Substitutions in a minibinder against a HigA family antidote protein

The target is a HigA family addiction module antidote protein from a Gammaproteobacteria bacterium.

Target sequence: MSSITTEGEQMRIHSPSHPGELLGEELEERGIALAQVARDLRVSRPTISGIVNGHKPITAEMAVRIGHYIGNGPDIWLKMQASYDLARASKQMKAELRNLPTADARA

Starting binder: MEVSVEALRRVVEYQAGERPFEPDPDDEEFYRYALDNPYVVLQTLLQAARGYARGNPELRRRLRELVEEAAEAFRDDPMLYRRARRILRELR

Folding the sequences together gives this model.
């Protein structure tokens, strides 16, 4: 079994980041300007800029376009967006959920 | 959220295909985000390296081993592989 103590293993970790951060880093690494991405993928520059800056979500259609473009497929982009959305929504709704019933209360 | 090194190890090994996933209820929040999302795993490993491994050589060694395993598991995605390699440089 592990020799690591529980005191040395517990770490406080931030919520998932918006996937546009990773996309922006990858485009910069490849030297691809956002204007070129917009032309290559036939999307508006505001759409791609909004995604990279974290103002717009990666939709399923955009995940397909981006996954093809980057070469890593659509699934990872959708999963990253879902993680970001879930973490954000859970934090925003924490107090309200205390006031909502669960389905077993109606059975 | 609180995450243990053991929870990280279980997810990395699952994503590498080396072990079936055996959830621990105490780590449910982390699993919700990380289980099918390699980027969350890498983000967590980076935060652990920067925030907790300083002054803790044993934790640094354990995290380095995990990041090496993650890099191999994600080798087919150049974006994820490059990020894993960057984390390894921070753990040297």
């Amino acid at each position: 079994m592990s020799s690591i103590t529980t005191e040395g293993e517990q770490m406080r970790i931030h919520s998932p980041s918006h996937p546009g951060e990773l996309l922006g880093e990858e485009l910069e690494e490849r030297g691809i300007a956002l204007a070129q991405v917009a032309r290559d993928l036939r999307v508006s520059r505001p759409t791609i800029s909004g995604i990279v800056n974290g103002h717009k979500p990666i939709t399923a259609e955009m995940a397909v376009r981006i996954g093809h473009y980057i070469g890593n497929g659509p699934d990872i982009w959708l999963k990253m967006q879902a993680s970001y959305d879930l973490a954000r929504a859970s934090k925003q709704m924490k107090a309200e959920l205390r006031n909502l019933p669960t389905a077993d209360a109606r059975a | 959220m609180e995450v243990s090194v053991e929870a990280l190890r279980r997810v990395v090994e699952y994503q590498a295909g080396e072990r079936p996933f055996e959830p621990d209820p105490d780590d449910e929040e982390f699993y919700r985000y990380a289980l099918d999302n390699p980027y969350v795993v890498l983000q967590t490993l980076l935060q652990a390296a920067r925030g907790y491994a300083r002054g803790n050589p044993e934790l640094r060694r354990r995290l380095r081993e995990l990041v090496e395993e993650a890099a191999e598991a994600f080798r087919d995605d150049p974006m994820l592989y490059r990020r894993a390699r960057r984390i390894l440089r921070e753990l040297r």

Every structure and binding outcome here comes from computation rather than experiment.

The first mutant combines p.Glu2Asp, p.Val3Leu, p.Tyr33Gln and p.Gln43Lys — predicted call: about the same. Asp2 keeps the salt bridge to target Arg12, but Leu3 loses valine's backbone pairing with target Met11. Gln33 retains tyrosine's contacts except with target Leu86, and Lys43 trades hydrogen bonds to the target backbone for a bond to Ser17 and a salt bridge with Glu21. The pose shifts, and gains may offset losses. The starting design remains the running best.

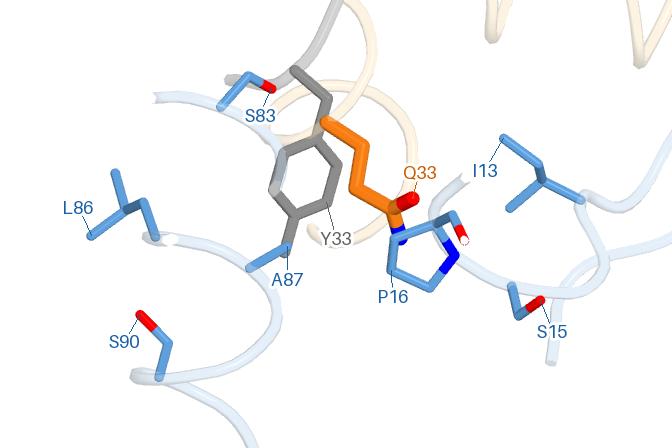
Position 33 in p.Tyr33Gln near target Pro16, Ser83, Leu86 and Ala87, with the old side chain gray, the new one orange and target residues blue. Here and below, any dashes link polar atoms that lie close in one sampled model; the text follows the consensus of the predictions, so the two can differ.

Relative to the running best, p.Leu8Arg, p.Gln47Phe, p.Leu59Phe and p.Arg82Ile together are predicted to weaken the association greatly. No reliable pose emerges. Isoleucine cannot reproduce Arg82's salt bridges to target Glu26 and Glu29, nor can phenylalanine's side chain hydrogen-bond to the target's His14 backbone as Gln47 does. Leu8 and Leu59 have little or no target contact but could matter to the fold, so the blame cannot be assigned.

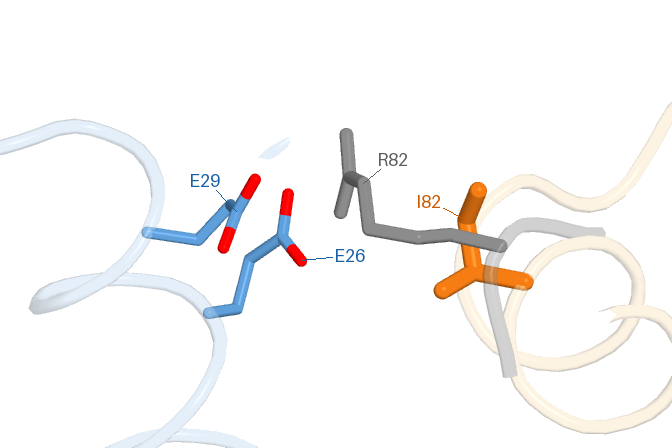
The p.Arg82Ile substitution near target Glu26 and Glu29, with the mutant overlaid on the earlier pose.

The model suggests that p.Gln43Pro severely hinders recognition of the target. Gln43, in the binder's third helix, hydrogen-bonds to the backbone of target Ser15 and Ser17 and rests against Pro16. Proline cannot make those side-chain bonds and tends to disrupt helices, either of which could explain why the mutant has no dependable pose.

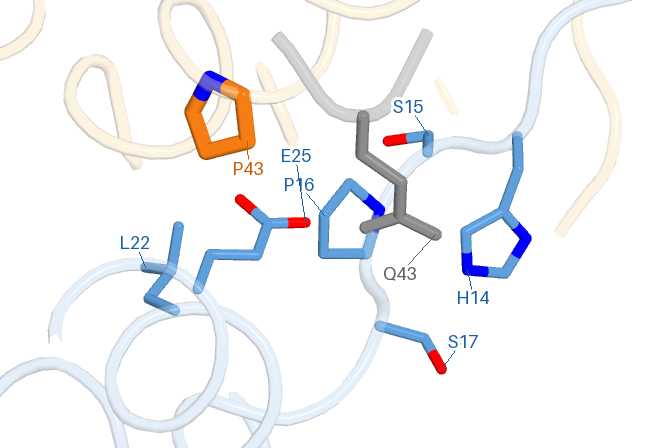
The p.Gln43Pro substitution beside target Ser15, Pro16 and Ser17.

A change is made in a binder loop: p.Asp36Lys. The predicted outcome for binding is a decline. Asp36 only grazes target Lys79, but reversing its charge puts two positive groups near each other. Repulsion is plausible, though the mutant's placement is too uncertain to show it.

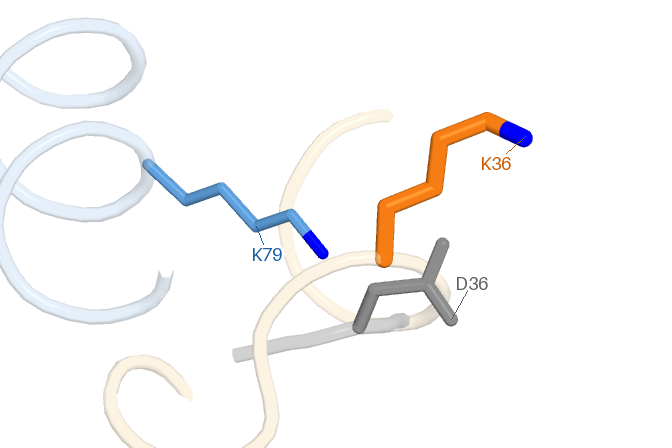
The p.Asp36Lys substitution next to target Lys79.

If p.Tyr52Val goes ahead, the running best is expected to remain the better binder. Tyr52, in the third helix, lies against target Met11 and hydrogen-bonds to the backbone of target Arg12. Valine keeps the Met11 contact but has no hydroxyl for the bond, which probably contributes to the decline. Elsewhere, the binder's Gln43 loses its bond to target Ser15, and its Arg82 loses the salt bridge to target Glu29.

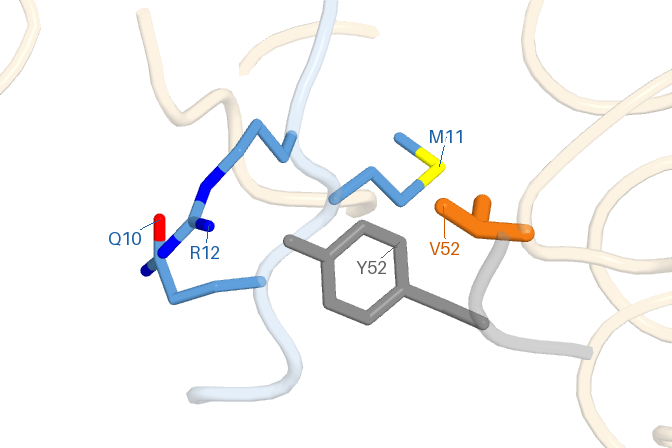
The p.Tyr52Val substitution beside target Gln10, Met11 and Arg12.

Next is p.Val40Tyr — predicted call: much better. From the third helix, Val40 reaches only target Pro16. Tyrosine covers both Ser15 and Pro16 and hydrogen-bonds to the backbone of His14, while the binder's Phe30 gains contact with target Ile13. The likely advantage is a ring that fills space along this target loop while placing a hydroxyl by its backbone. This mutant becomes the running best.

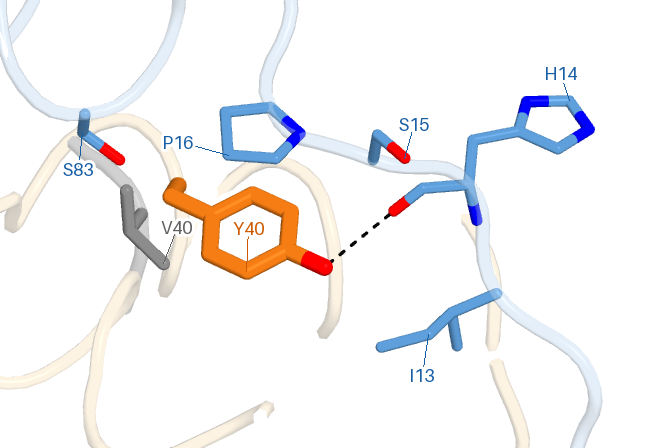
The p.Val40Tyr substitution beside target His14, Ser15 and Pro16.

Relative to the running best, p.Glu2Ser leaves the predicted association essentially unaltered. In the current pose Glu2, on the binder's N-terminal strand, leans on target Gln10, and serine does likewise. The negative charge appears dispensable, and Glu2 stays.

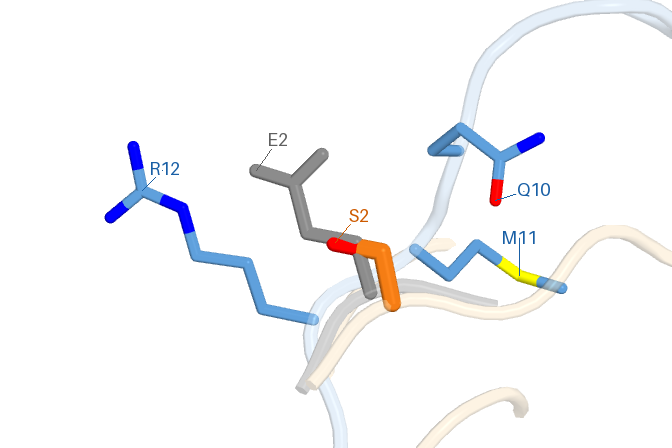
The p.Glu2Ser substitution beside target Gln10, Met11 and Arg12.

The model suggests that p.Gln43Tyr strongly hinders recognition. Tyrosine contacts target Pro16, Leu22 and Glu25 but gives up glutamine's hydrogen bonds to Ser15 and Ser17. The pose shifts and the binder's strand slips in register, with Val3 now pairing with target Ile13 in place of Met1. A rigid ring seems a poor fit where a flexible polar side chain meets the loop.

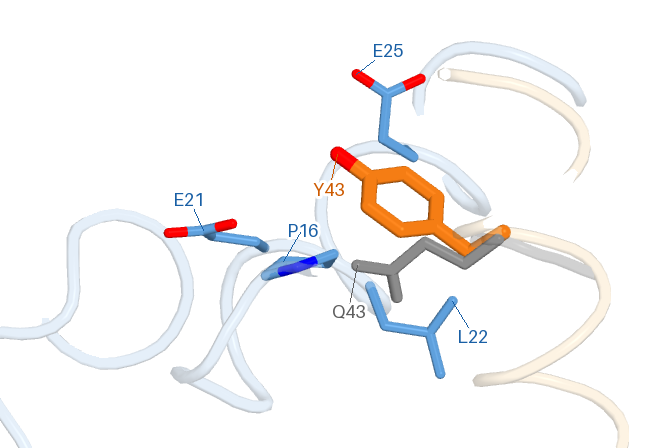
The p.Gln43Tyr substitution near target Pro16, Leu22 and Glu25, with the previous binder overlaid on the new pose.

Four changes are made to the binder: p.Glu2Leu, p.Arg19Met, p.Tyr33Trp and p.Pro38Phe. The predicted outcome for binding is a steep decline. Tyr33, in the second helix, lies against target Pro16, Leu86 and Ala87 and hydrogen-bonds to Ser83, whereas Trp33 meets Ile13 in a shifted pose. Phe38 loses proline's contact with target Ile76, Leu2 moves from target Gln10 to Arg12, and position 19 stays off the interface. The larger rings may displace the binder, but neither is tested alone.

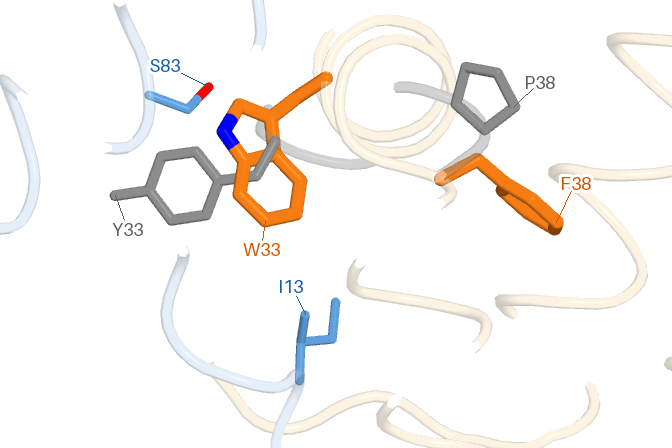
The p.Tyr33Trp and p.Pro38Phe substitutions with target Ile13 and Ser83, and the previous binder overlaid on the new pose.

If p.Asp26Glu, p.Tyr39Met, p.Gln43Glu and p.Thr44Val go ahead, the running best is expected to be outperformed as a binder. Met39 keeps tyrosine's packing against target Leu22 and Met80 but drops its contacts with Ser17 and Glu21. Glu43 keeps hydrogen bonds to target Ser17, leaves Ser15 and Pro16, and gains Leu22. Val44 meets target Ile13 as threonine does, now with a fully nonpolar side chain, and the binder's Glu26 just brushes target Gln10. Better hydrophobic matching may help, although no substitution can be credited individually. All four enter the running best.

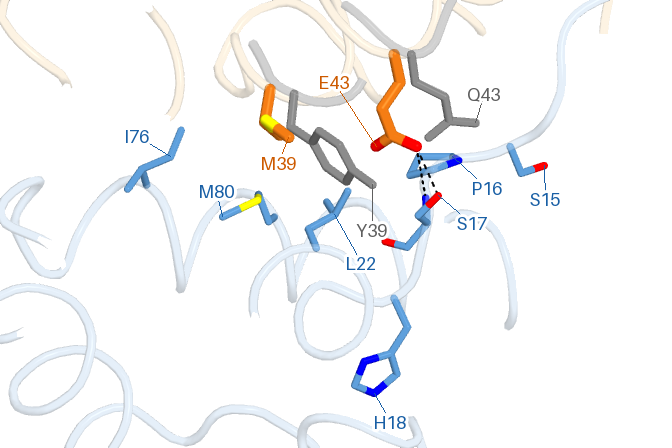
The p.Gln43Glu and p.Tyr39Met substitutions near target Ser17, Leu22 and Met80.

Now take p.Met1Asn, p.Leu8Ser, p.Arg32Phe and p.Met79Lys — predicted call: much worse. Met1 pairs with and rests on target Ile13, Leu8 skims target Met11, Arg32 contacts target Leu86, and Met79 lies against target Glu26 and Trp77. The mutant yields no trustworthy pose. Swapping three nonpolar side chains for polar or charged ones could undermine the interface or the fold, but their effects are not separated from that of Phe32.

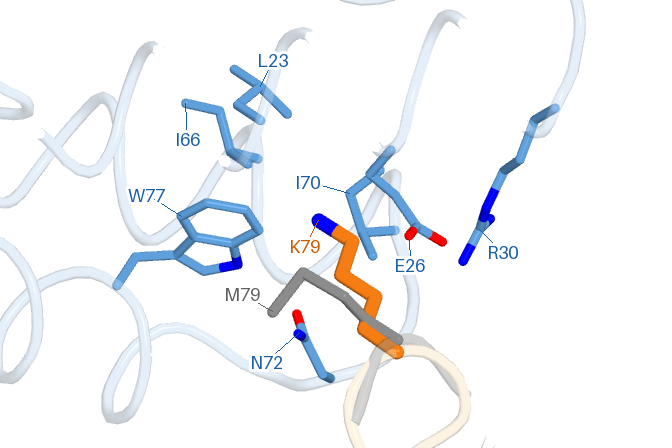
The p.Met79Lys substitution near target Glu26, Arg30 and Trp77, with the mutant overlaid on the earlier pose.

Relative to the running best, p.Gly51Glu makes no real difference to the predicted association. Gly51, in the third helix, has no consistent target contact, and glutamate only just reaches target His14. There seems to be room here but little to gain, and glycine stays.

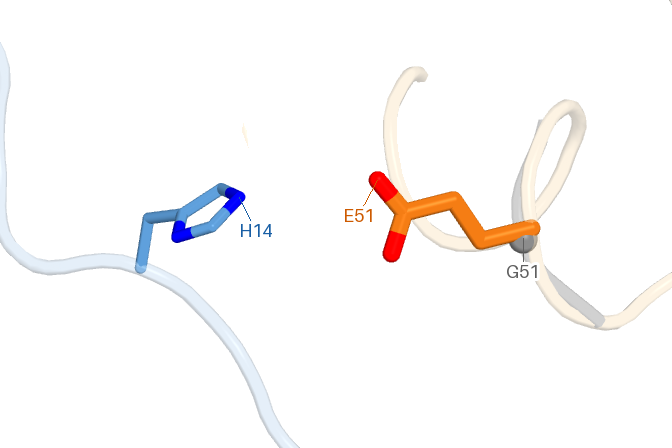
The p.Gly51Glu substitution near target His14.

The model suggests that p.Arg85Met has little effect on recognition. Neither side chain makes lasting contact with the target from this spot in the fifth helix, so the charge is probably unimportant here. The substitution is not carried forward.

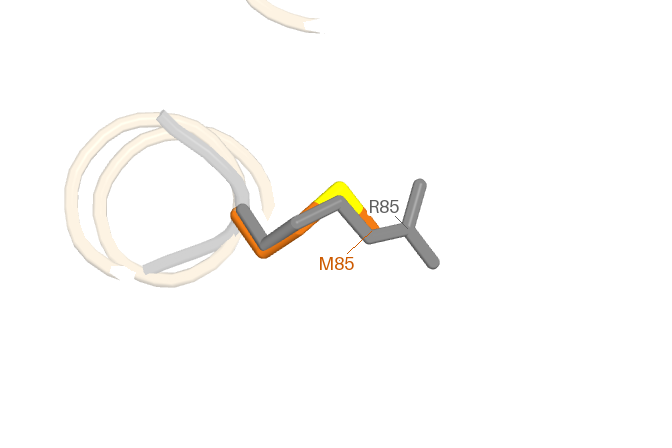
The p.Arg85Met substitution, with no target residue close enough to draw.

Another change is made in the fifth helix: p.Ile87Val. The predicted outcome for binding is a decline. Neither residue steadily touches the target, so direct contacts do not explain it. The binder's Ala48 does lose target Met11, and its Asp77 loses a hydrogen bond to target Asn72, perhaps because the smaller side chain alters packing within the binder.

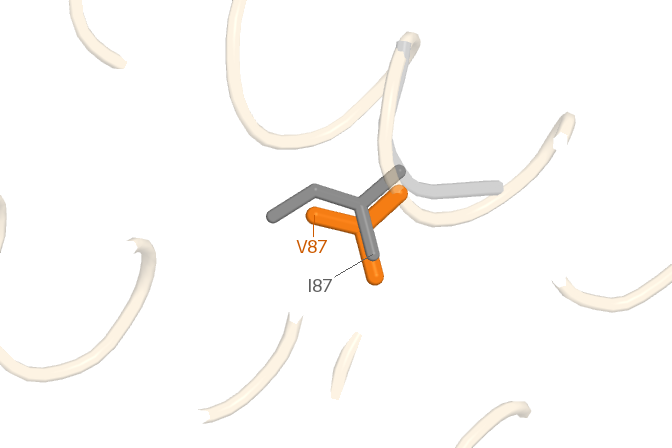
The p.Ile87Val substitution, with no target residue within drawing range.

If p.Arg62Met goes ahead, the running best is expected to be roughly matched. Arg62, in the fourth helix, has only glancing contact with target Ser3 and Glu7, while methionine settles against Thr6. Contacts with this N-terminal stretch of the target seem to count for little, and Arg62 stays.

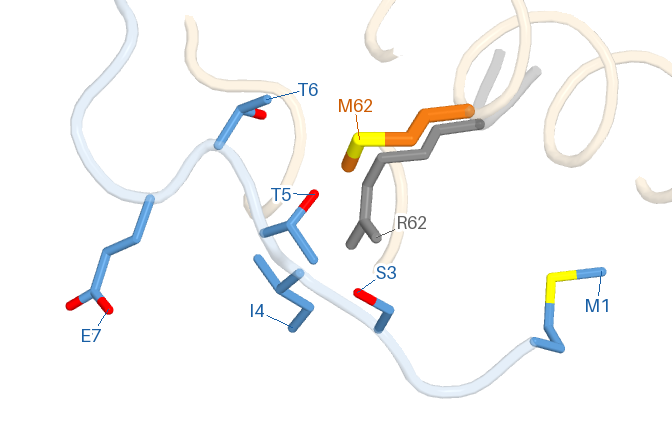
The p.Arg62Met substitution near target Ser3, Thr6 and Glu7.

Then comes p.Tyr40Trp — predicted call: much worse. Tyr40's hydrogen bond to the target's His14 backbone and its packing on Ser15 and Pro16 give way to a complex that cannot be placed with confidence. Tryptophan is bulkier and holds its hydrogen-bond donor elsewhere. Taken with valine, this suggests that the site rewards tyrosine's particular shape and hydroxyl rather than size alone.

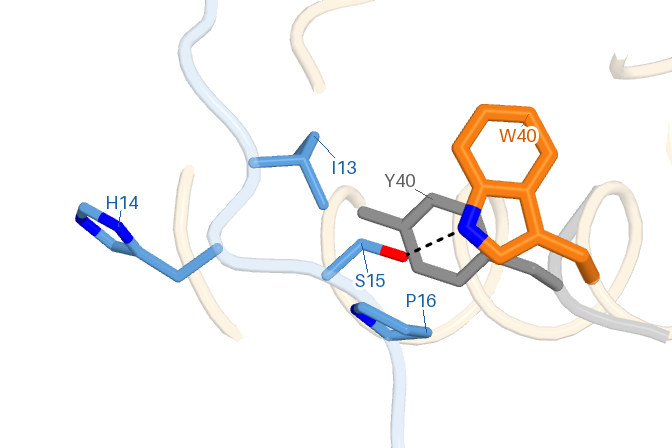
The p.Tyr40Trp substitution beside target His14, Ser15 and Pro16.

The best design overall carries p.Val40Tyr together with p.Asp26Glu, p.Tyr39Met, p.Gln43Glu and p.Thr44Val. It is predicted to bind far better than the starting design, with a confidently modelled interface.

Final binder: MEVSVEALRRVVEYQAGERPFEPDPEDEEFYRYALDNPMYVLEVLLQAARGYARGNPELRRRLRELVEEAAEAFRDDPMLYRRARRILRELR

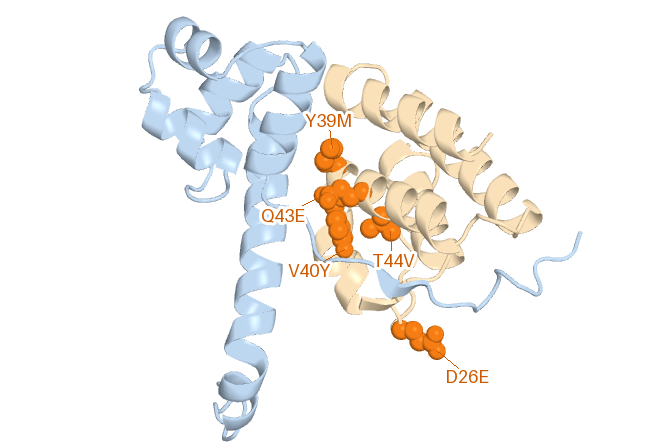
The whole final complex, with the target pale blue, the binder pale orange and side chains that differ from the start shown as orange spheres.

For this target, the predictions favor a binder whose third helix hydrogen-bonds to the target backbone from Arg12 to Ser17. The strongest evidence is for tyrosine at binder position 40, followed by tyrosine at 52. Position 43 suits a flexible polar side chain that reaches target Ser17: glutamine, glutamate and lysine all do so, though the latter two appear only in combinations.

Around this, the favored design pairs binder Met1 and Val3 with the target's Met11–Ile13 strand, and sets Gln47 by target His14. It places nonpolar Val44 on target Ile13, Met39 on Leu22 and Met80, and Met79 on Trp77, with Tyr33 spanning Pro16, Leu86 and Ala87. Binder Arg82, Arg83 and Arg86 complement target Glu26, Glu25 and Glu29, respectively. These roles rest on modelled contacts and combined substitutions, so they are less certain.

The predictions argue against proline or tyrosine at binder position 43, tryptophan at 40, lysine at 36 near target Lys79, and valine at 52 or 87. Positions 2, 51, 62 and 85 tolerate the single substitutions tried, with no clear predicted gain.